# Which mutations suit an antibody against a helix-turn-helix regulator?

The target is a helix-turn-helix transcriptional regulator from Actinomycetes, possibly just one domain of it. The site spans a helical surface and an adjoining arginine-rich loop.

Target sequence: MPFPQLTDREREVLDLLAQGLDNASIARRLVLSEKTVRNRVGEVLAKLRARSRAEAVALARDAGLGSGTGTGTAPGRASGPA

Starting antibody Fv: VH: QVQLVQSGAEVKKPGSSVKVSCKASGGSSNDLLISWVRQAPGQGLEWMGWIVVIFGVPNYAQKFQGRVIITADESSNTAYMELNSLKSEDTAVYYCAKGEMYFDDYEMTFGEGGLEIWGQGTMVTVSS VL: DIVLTQTPLSLPVSLGDQASISCRSSQSLLGSNGNTYLHWYLQKPGQSPKLLIYKVSNRASGVPDRFSGSGSGTDFTLKISRVEAEDLGVYFCSQNLNFQERTFGAGTKLELK

The predicted pose of the binder on its target:
């Protein structure tokens, strides 16, 4: 399980970041205020010790997040040679 | 210019707790990324963790996980560090220090540079 | 954790000497954005540490140009071209590479012979 320091909710936010959603889109998706999403993004960045959103997104994508499939366990998408 | 002013020296017994405050003045709450760093007498510097004040979100060094609680009060621009279950080896000067942070509606970055502003330090002595 | 090894641990000098302090990292400090996250601090006796150099070679505000930093990857150097009395104290290197805990070297004491 990548990012064991994150809660399931925080991991969900990270996955949406990795899909390329902005805070407004994440807020709509999760039925949260934009302020709440901003706080969650800040918490995720701090917990990862990521210096920026872009670093967090890159780290998440390298770990297999951001596919958007939602088909149970995310790791089944280790697709062919890249 | 931002200044960090810490609470005064404390003498504590083993097994007790200490809570040190760090008040930022002369700046905006939106740019406060506060680290806690300690220094035992005659020894080097040890990072304990940080907090993003406007979000109230801490991050802890693994060595201190479970013993340290870092909090913030955004309304007063104050960060706090509480260290529990004190031992004699916790005798040290405890510093707060501000790292670089940039935040607007579209971008959030922090931790890009060094610790640019330091508090005056708080001596905590743990003795029986 | 990333270990920073400073040499020498003690550096006796005369005023006016050039001084050179080394910091070696257990792994590369090059971040994904091309920046290298190695910094230098001076702690004078009885004072808080003060940032001197950030990201290898950038002098912090108010730091005299006799201080310079260089290096890449794992090997870094702080130089003082002409040591003055106000430069005496302990110099620490530090790193804050992305996703890592900030760590410090053990320090190099710059002191009069």
């Amino acid at each position: 399980m990548p990012f064991p320091q994150l809660t399931d909710r925080e991991r969900e936010v990270l996955d949406l970041l990795a899909q390329g959603l902005d805070n407004a889109s994440i807020a709509r998706r999760l039925v949260l205020s934009e302020k709440t999403v901003r706080n969650r993004v800040g918490e995720v960045l701090a917990k990862l010790r990521a210096r920026s959103r872009a670093e967090a997104v890159a780290l998440a994508r390298d770990a297999g997040l951001g596919s958007g499939t939602g088909t149970g366990t995310a790791p089944g998408r280790a697709s062919g040679p890249a | 210019q931002v200044q960090l002013v810490q609470s005064g020296a404390e003498v504590k017994k083993p097994g007790s707790s200490v809570k040190v405050s760090c008040k930022a003045s002369g700046g905006s709450s939106n740019d406060l990324l506060i680290s806690w760093v300690r220094q035992a007498p005659g020894q080097g510097l040890e990072w304990m963790g940080w907090i993003v004040v406007i979000f109230g979100v801490p991050n802890y060094a693994q060595k201190f996980q479970g013993r340290v609680i870092i909090t913030a009060d955004e309304s007063s621009n104050t960060a706090y560090m509480e260290l529990n279950s004190l031992k004699s080896e916790d005798t040290a000067v405890y510093y707060c220090a501000k790292g670089e942070m940039y935040f607007d509606d579209y971008e959030m970055t922090f931790g890009e540079g060094g610790l640019e502003i330091w508090g005056q330090g708080t001596m905590v002595t743990v003795s029986s | 954790d990333i270990v920073l090894t400073q040499t020498p641990l003690s550096l006796p000098v005369s005023l006016g000497d050039q001084a050179s302090i080394s910091c070696r990292s257990s792994q590369s400090l090059l971040g994904s954005n091309g920046n290298t996250y190695l910094h230098w601090y001076l702690q004078k006796p009885g004072q808080s540490p003060k940032l001197l150099i950030y990201k290898v070679s950038n002098r912090a505000s108010g730091v005299p140009d006799r201080f310079s930093g260089s290096g890449s990857g794992t090997d870094f150097t702080l130089k003082i071209s002409r040591v003055e009395a106000e430069d005496l104290g302990v110099y620490f290197c530090s790193q804050n590479l992305n996703f890592q805990e900030r760590t410090f070297g053990a320090g190099t004491k710059l002191e009069l012979k």

All structures and binding outcomes here come from computation, not experiment. H: and L: mark the binder's heavy and light chains, and unprefixed residues are the target's. Numbering is sequential along each chain, not by an antibody scheme.

Initially, heavy CDR2 and CDR3 cover the target from Arg38 to Ser52, while the light chain meets the region around Arg49 and Arg51. Each variant is built on the baseline, the best design so far, and compared with it.

## 1. H:p.Phe103Ile

H:Phe103, in CDR3, rests against Arg38. Which way does binding move with isoleucine there?

Predicted binding holds level, so the baseline stays. Isoleucine only grazes Arg38, and H:Phe110 loses contact with Ala46, suggesting that neither contact is decisive.

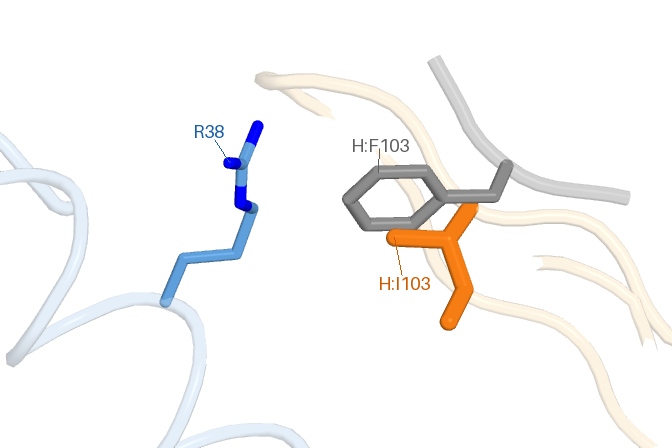
H:p.Phe103Ile beside Arg38, with the old side chain gray, the new one orange and target residues blue. Throughout, dashed lines are the polar contacts of just the one model drawn; the text counts only contacts that most of the models share.

## 2. H:p.Ile54Lys, H:p.Tyr106Phe and H:p.Met108Tyr

H:Ile54 (CDR2) and H:Tyr106 (CDR3) have no steady target contact, while H:Met108 lies against Gly42 and Leu45. Do these mutations strengthen the hold?

Yes, predicted binding strengthens, and all three enter the baseline. H:Tyr108 keeps the Gly42 contact and hydrogen-bonds to Asn39, while H:Glu107 gains a salt bridge with Arg53. H:Lys54 brushes Asn39, and H:Phe106 brushes Arg38. The new polar bonds may explain the gain, though no mutation is isolated.

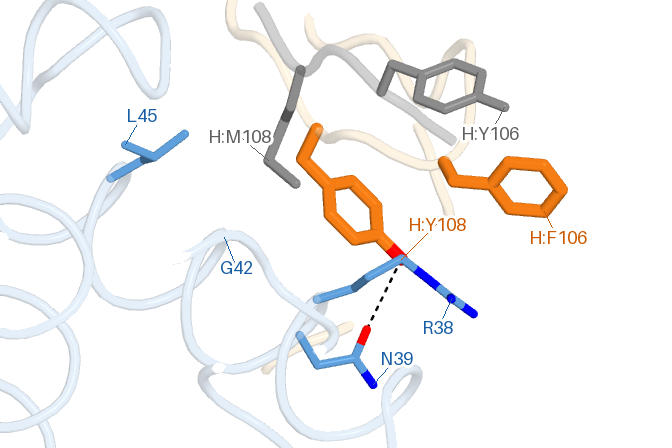
H:p.Met108Tyr and H:p.Tyr106Phe with Arg38, Asn39, Gly42 and Leu45.

## 3. H:p.Val57Ile

H:Val57, in CDR2, touches Glu43 and Lys47. Does isoleucine make a better binder?

No, the two are predicted to be on par, and valine stays. The longer side chain also reaches Ala46, apparently adding too little to matter.

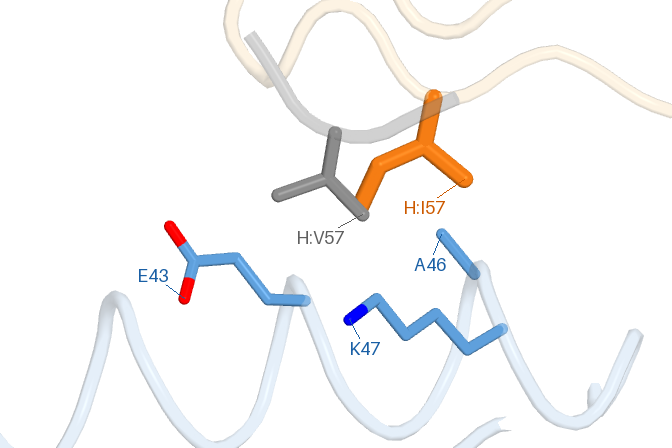
H:p.Val57Ile with Glu43, Ala46 and Lys47.

## 4. H:p.Phe55Val, H:p.Gly111Arg and L:p.Asn98Leu

H:Phe55 covers Asn39, Gly42 and Glu43, and the H:Gly111 backbone hydrogen-bonds to Arg51. L:Asn98, in light CDR3, touches Glu55. In which direction does binding go?

Downward, as modelled, so the variant is dropped. The binder sits differently, with H:Val55 against Glu43 and Ala46, and neither H:Arg111 nor L:Leu98 in steady contact. Losing the ring or the Arg51 bond could each contribute.

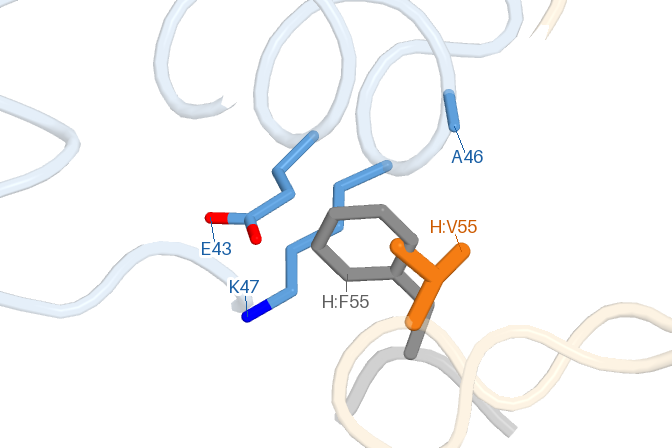
H:p.Phe55Val with Glu43, Ala46 and Lys47, the old binder laid onto the new pose.

## 5. H:p.Tyr108Gln, H:p.Thr109Ile and L:p.Asn96Asp

H:Tyr108 bonds to Asn39 and lies on Gly42. H:Thr109 skims Arg51, to which the L:Asn96 backbone hydrogen-bonds. Does this set tighten the grip?

No, predicted binding is far weaker, and the baseline stands. No reliable pose emerges. Glutamine may cover Gly42 less well than a ring does, but the mutations cannot be separated.

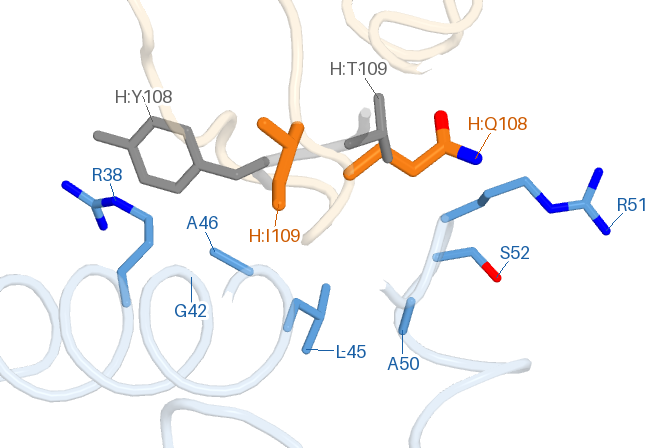
H:p.Tyr108Gln and H:p.Thr109Ile near Arg38, Gly42, Leu45 and Arg51.

## 6. H:p.Tyr108Phe and L:p.Asn98Leu

H:Tyr108 links Asn39 and Gly42, while L:Asn98 meets Glu55. Is this less polar version the better binder?

No, it is predicted to be much poorer and is discarded. Its placement is uncertain. Phenylalanine lacks the hydroxyl for bonding to Asn39, but leucine beside the charged Glu55 could also be responsible.

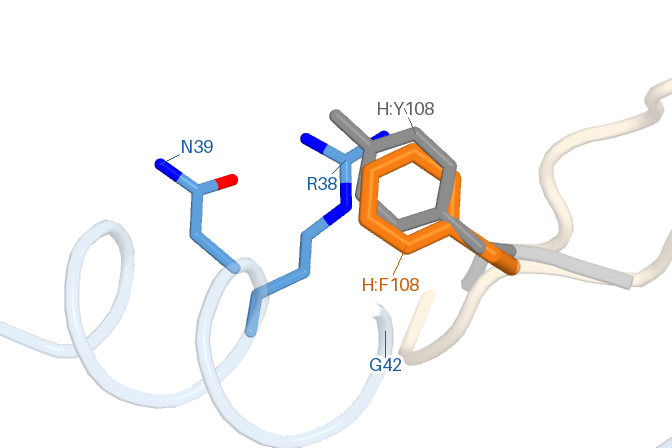
H:p.Tyr108Phe with Arg38, Asn39 and Gly42.

## 7. H:p.Gly111Tyr

H:Gly111, in CDR3, bonds to Arg51 through its backbone. Where does tyrosine take binding?

Sharply downward in the prediction, so glycine remains. Like arginine earlier, tyrosine makes no steady contact. The loop probably needs glycine's small size or flexibility to present its backbone.

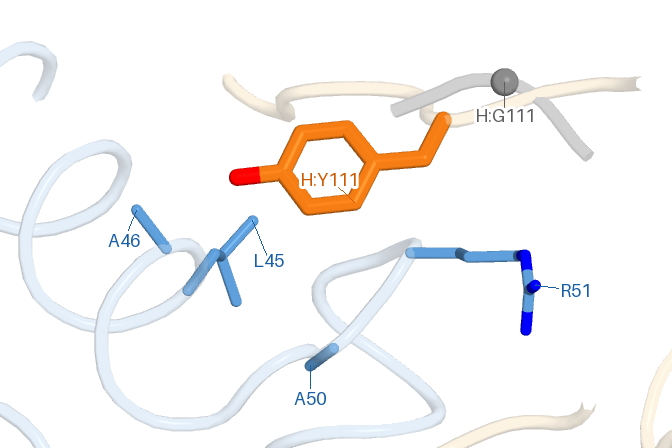
H:p.Gly111Tyr with Leu45, Ala46, Ala50 and Arg51.

## 8. H:p.Phe55Tyr, H:p.Asn59Asp and H:p.Phe110Leu

H:Phe55 spans Asn39, Gly42 and Glu43. H:Asn59 hydrogen-bonds to Arg49 and the backbones of Ala46 and Lys47. H:Phe110 contacts Leu45, Ala46 and Arg51. Do the replacements strengthen binding?

No, computed binding weakens greatly, and none is kept. H:Tyr55 loses Asn39. H:Leu110 keeps Ala46 and a backbone bond to Arg51, but no longer packs against Leu45 or Arg51. H:Asp59 forms a salt bridge with Arg49 but, unlike an amide, cannot donate hydrogen bonds to backbone carbonyls. H:Asp105 gains a bridge to Arg38 while H:Glu107 loses its own to Arg53. The losses seem to outweigh the new charge pairs.

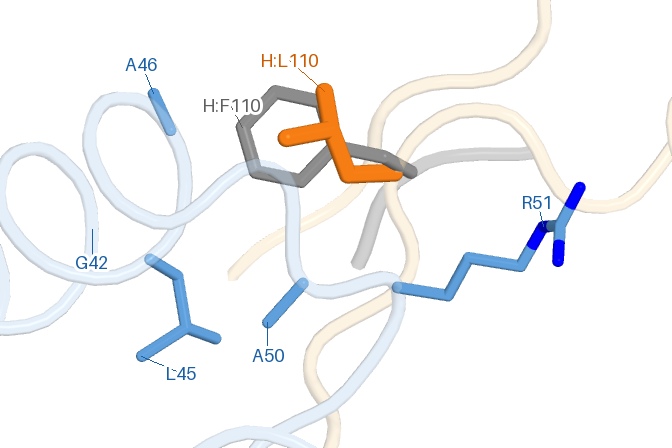
H:p.Phe110Leu with Gly42, Leu45, Ala46, Ala50 and Arg51.

## 9. L:p.Arg102Tyr

L:Arg102, in CDR3, has no steady target contact. Does tyrosine give a better binder?

Yes, it is predicted to bind better and joins the baseline. Tyrosine makes no steady contact either, but the L:Leu97 backbone gains a bond to Arg51, while contacts elsewhere with Ala46, Arg49 and Leu59 lapse. The effect looks indirect, perhaps through loop shape or less positive charge facing an arginine-rich site.

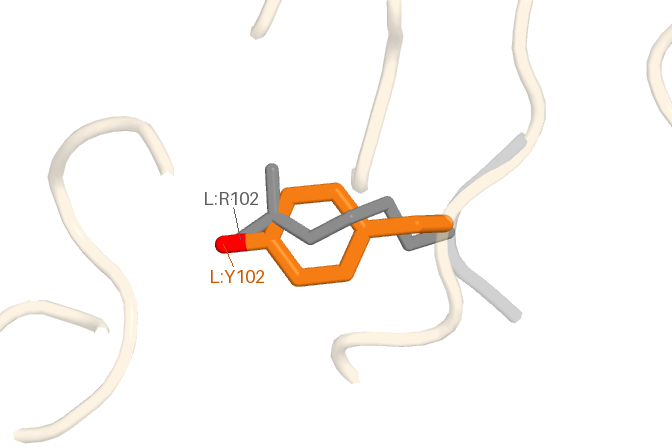
L:p.Arg102Tyr, the old binder laid onto the new pose, with no target residue near enough to draw.

## 10. H:p.Phe110Arg

H:Phe110 nestles against Leu45 and Arg51, bonding to the latter backbone to backbone. How does binding shift with arginine?

Predicted binding deteriorates steeply, so phenylalanine stays. No dependable pose is found. A positive charge probably suits neither the hydrophobic Leu45 nor the positive Arg51.

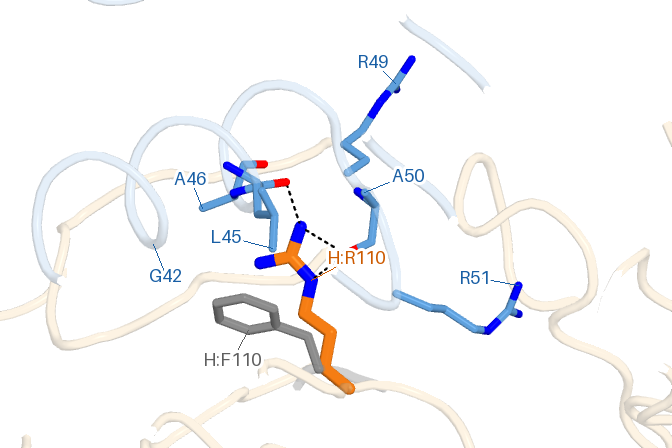
H:p.Phe110Arg with Gly42, Leu45, Ala46, Arg49, Ala50 and Arg51.

## 11. H:p.Thr109Phe and L:p.Tyr37Ile

H:Thr109 lightly touches Arg51, and L:Tyr37, in CDR1, leans on it. Does this pair firm up the hold?

No, modelled binding stays roughly where it was, as does the baseline. H:Phe109 meets Ser52, while L:Ile37 loses contact. Added packing elsewhere may offset the loss of the H:Gly111 and L:Asn96 backbone bonds to Arg51.

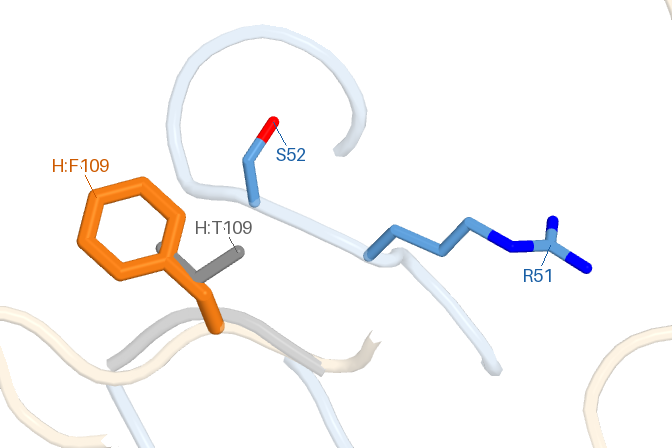
H:p.Thr109Phe with Arg51 and Ser52.

## 12. H:p.Glu107Phe

H:Glu107, in CDR3, lies against Arg53 and forms a salt bridge with it. Is the phenylalanine version better?

No, it is predicted to be far poorer and is set aside. Its pose cannot be trusted. A ring can stack on arginine, but evidently does not replace the charge pairing here.

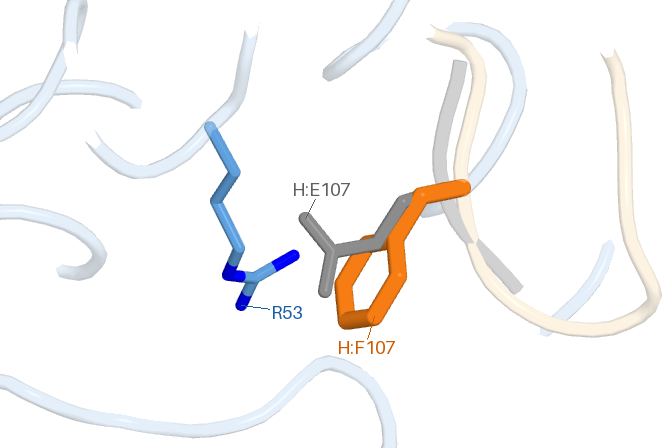
H:p.Glu107Phe beside Arg53.

## 13. H:p.Gly56Lys and H:p.Phe106Tyr

H:Gly56, in CDR2, makes no steady contact, while the H:Phe106 backbone bonds to Asn23. Which way does binding go?

Upward, by prediction, and both mutations carry forward. The restored H:Tyr106 keeps the Asn23 bond and settles against Arg38, while H:Lys56 has no steady partner. The Arg38 contact may help, but the earlier gain came with the reverse swap, so tyrosine cannot take sole credit.

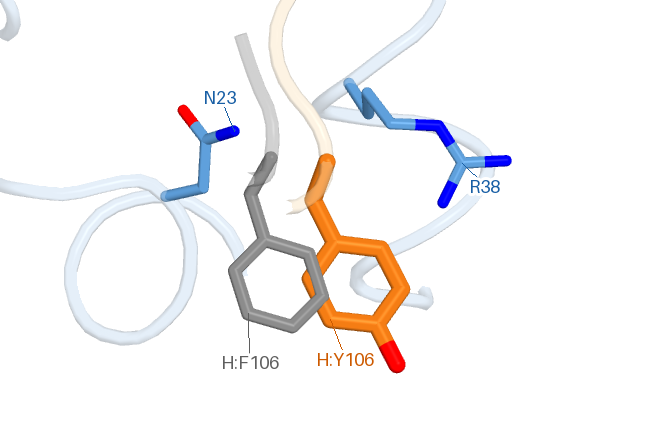
H:p.Phe106Tyr with Asn23 and Arg38.

## 14. H:p.Tyr106Asp and L:p.Asn98Arg

H:Tyr106 engages Asn23 and Arg38, while L:Asn98 now just brushes Arg51. Do charged replacements strengthen binding?

No, predicted binding becomes much weaker, and neither is retained. H:Asp106 forms a salt bridge with Arg38, but loses the Asn23 bond and sits near the like-charged Glu34. L:Arg98 touches Glu55, and L:Leu97 loses its Arg51 bond. Repulsion and lost bonds plausibly outweigh the bridge.

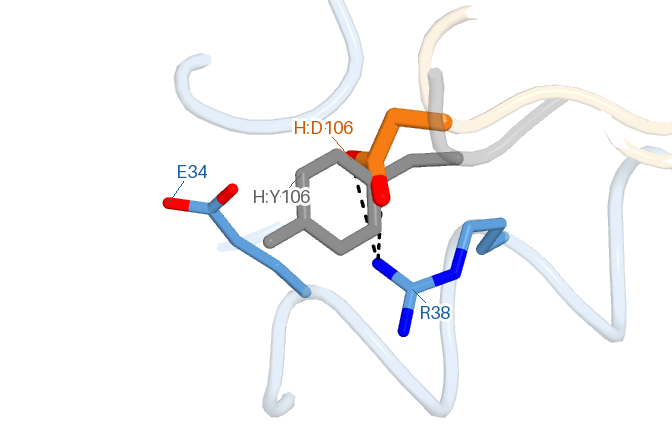
H:p.Tyr106Asp with Glu34 and Arg38.

## 15. H:p.Glu107Asp and L:p.Asn96Glu

H:Glu107 pairs with Arg53, and the L:Asn96 backbone bonds to Arg51. Does this variant bind better?

Yes, it is the better binder as computed, and becomes the baseline. Both interactions survive, while H:Tyr106 gains a hydrogen bond to the Asn23 backbone and packs against Asn23 and Arg53. The shorter acid may draw the loop closer, and L:Glu96 may complement the positive site, but neither is tested alone.

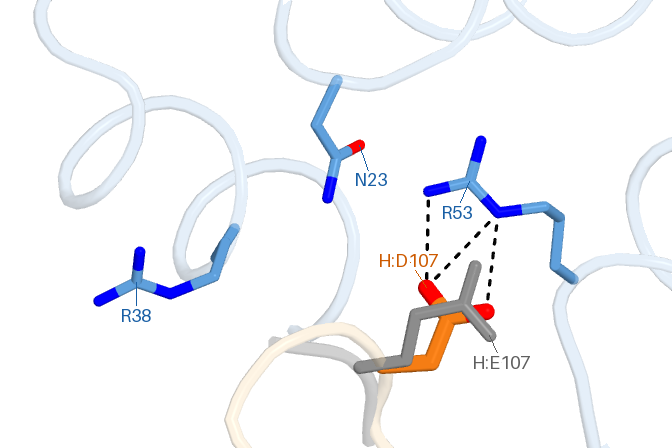
H:p.Glu107Asp with Asn23, Arg38 and Arg53.

## What does this target want from a binder?

Variant 15 is the best overall, with a confidently modelled interface and far better predicted binding than the start. It carries H:p.Ile54Lys, H:p.Gly56Lys, H:p.Glu107Asp, H:p.Met108Tyr, L:p.Asn96Glu and L:p.Arg102Tyr.

Final sequence: VH: QVQLVQSGAEVKKPGSSVKVSCKASGGSSNDLLISWVRQAPGQGLEWMGWIVVKFKVPNYAQKFQGRVIITADESSNTAYMELNSLKSEDTAVYYCAKGEMYFDDYDYTFGEGGLEIWGQGTMVTVSS VL: DIVLTQTPLSLPVSLGDQASISCRSSQSLLGSNGNTYLHWYLQKPGQSPKLLIYKVSNRASGVPDRFSGSGSGTDFTLKISRVEAEDLGVYFCSQELNFQEYTFGAGTKLELK

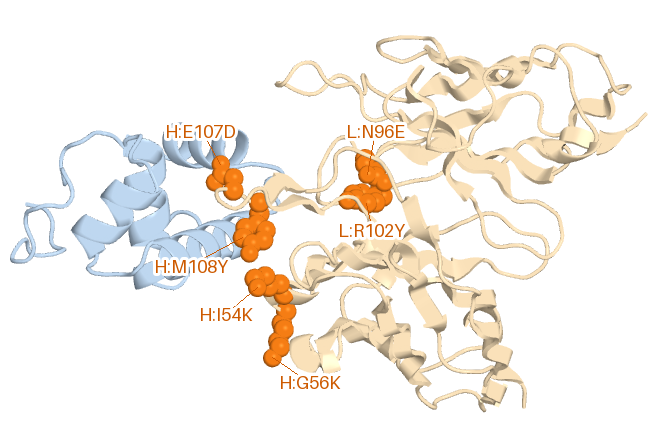
The final complex, with the target pale blue, the binder pale orange and side chains differing from the start as orange spheres.

The predictions favor a heavy CDR3 with an acid at H:107 for Arg53, phenylalanine at H:110 against Leu45 and Arg51, and glycine at H:111. Backbone bonds from both chains surround Arg51, and H:Trp50, H:Asn59 and L:Phe99 flank Arg49. The predictions also lean toward tyrosine at L:102 and, from combined mutations only, toward rings at H:55 and H:106 and tyrosine at H:108 for Asn39.

They disfavor bulk at H:111, positive charge at H:110 and losing the acid at H:107. Variants that gain salt bridges while giving up hydrogen bonds and aromatic packing also fare poorly in the models.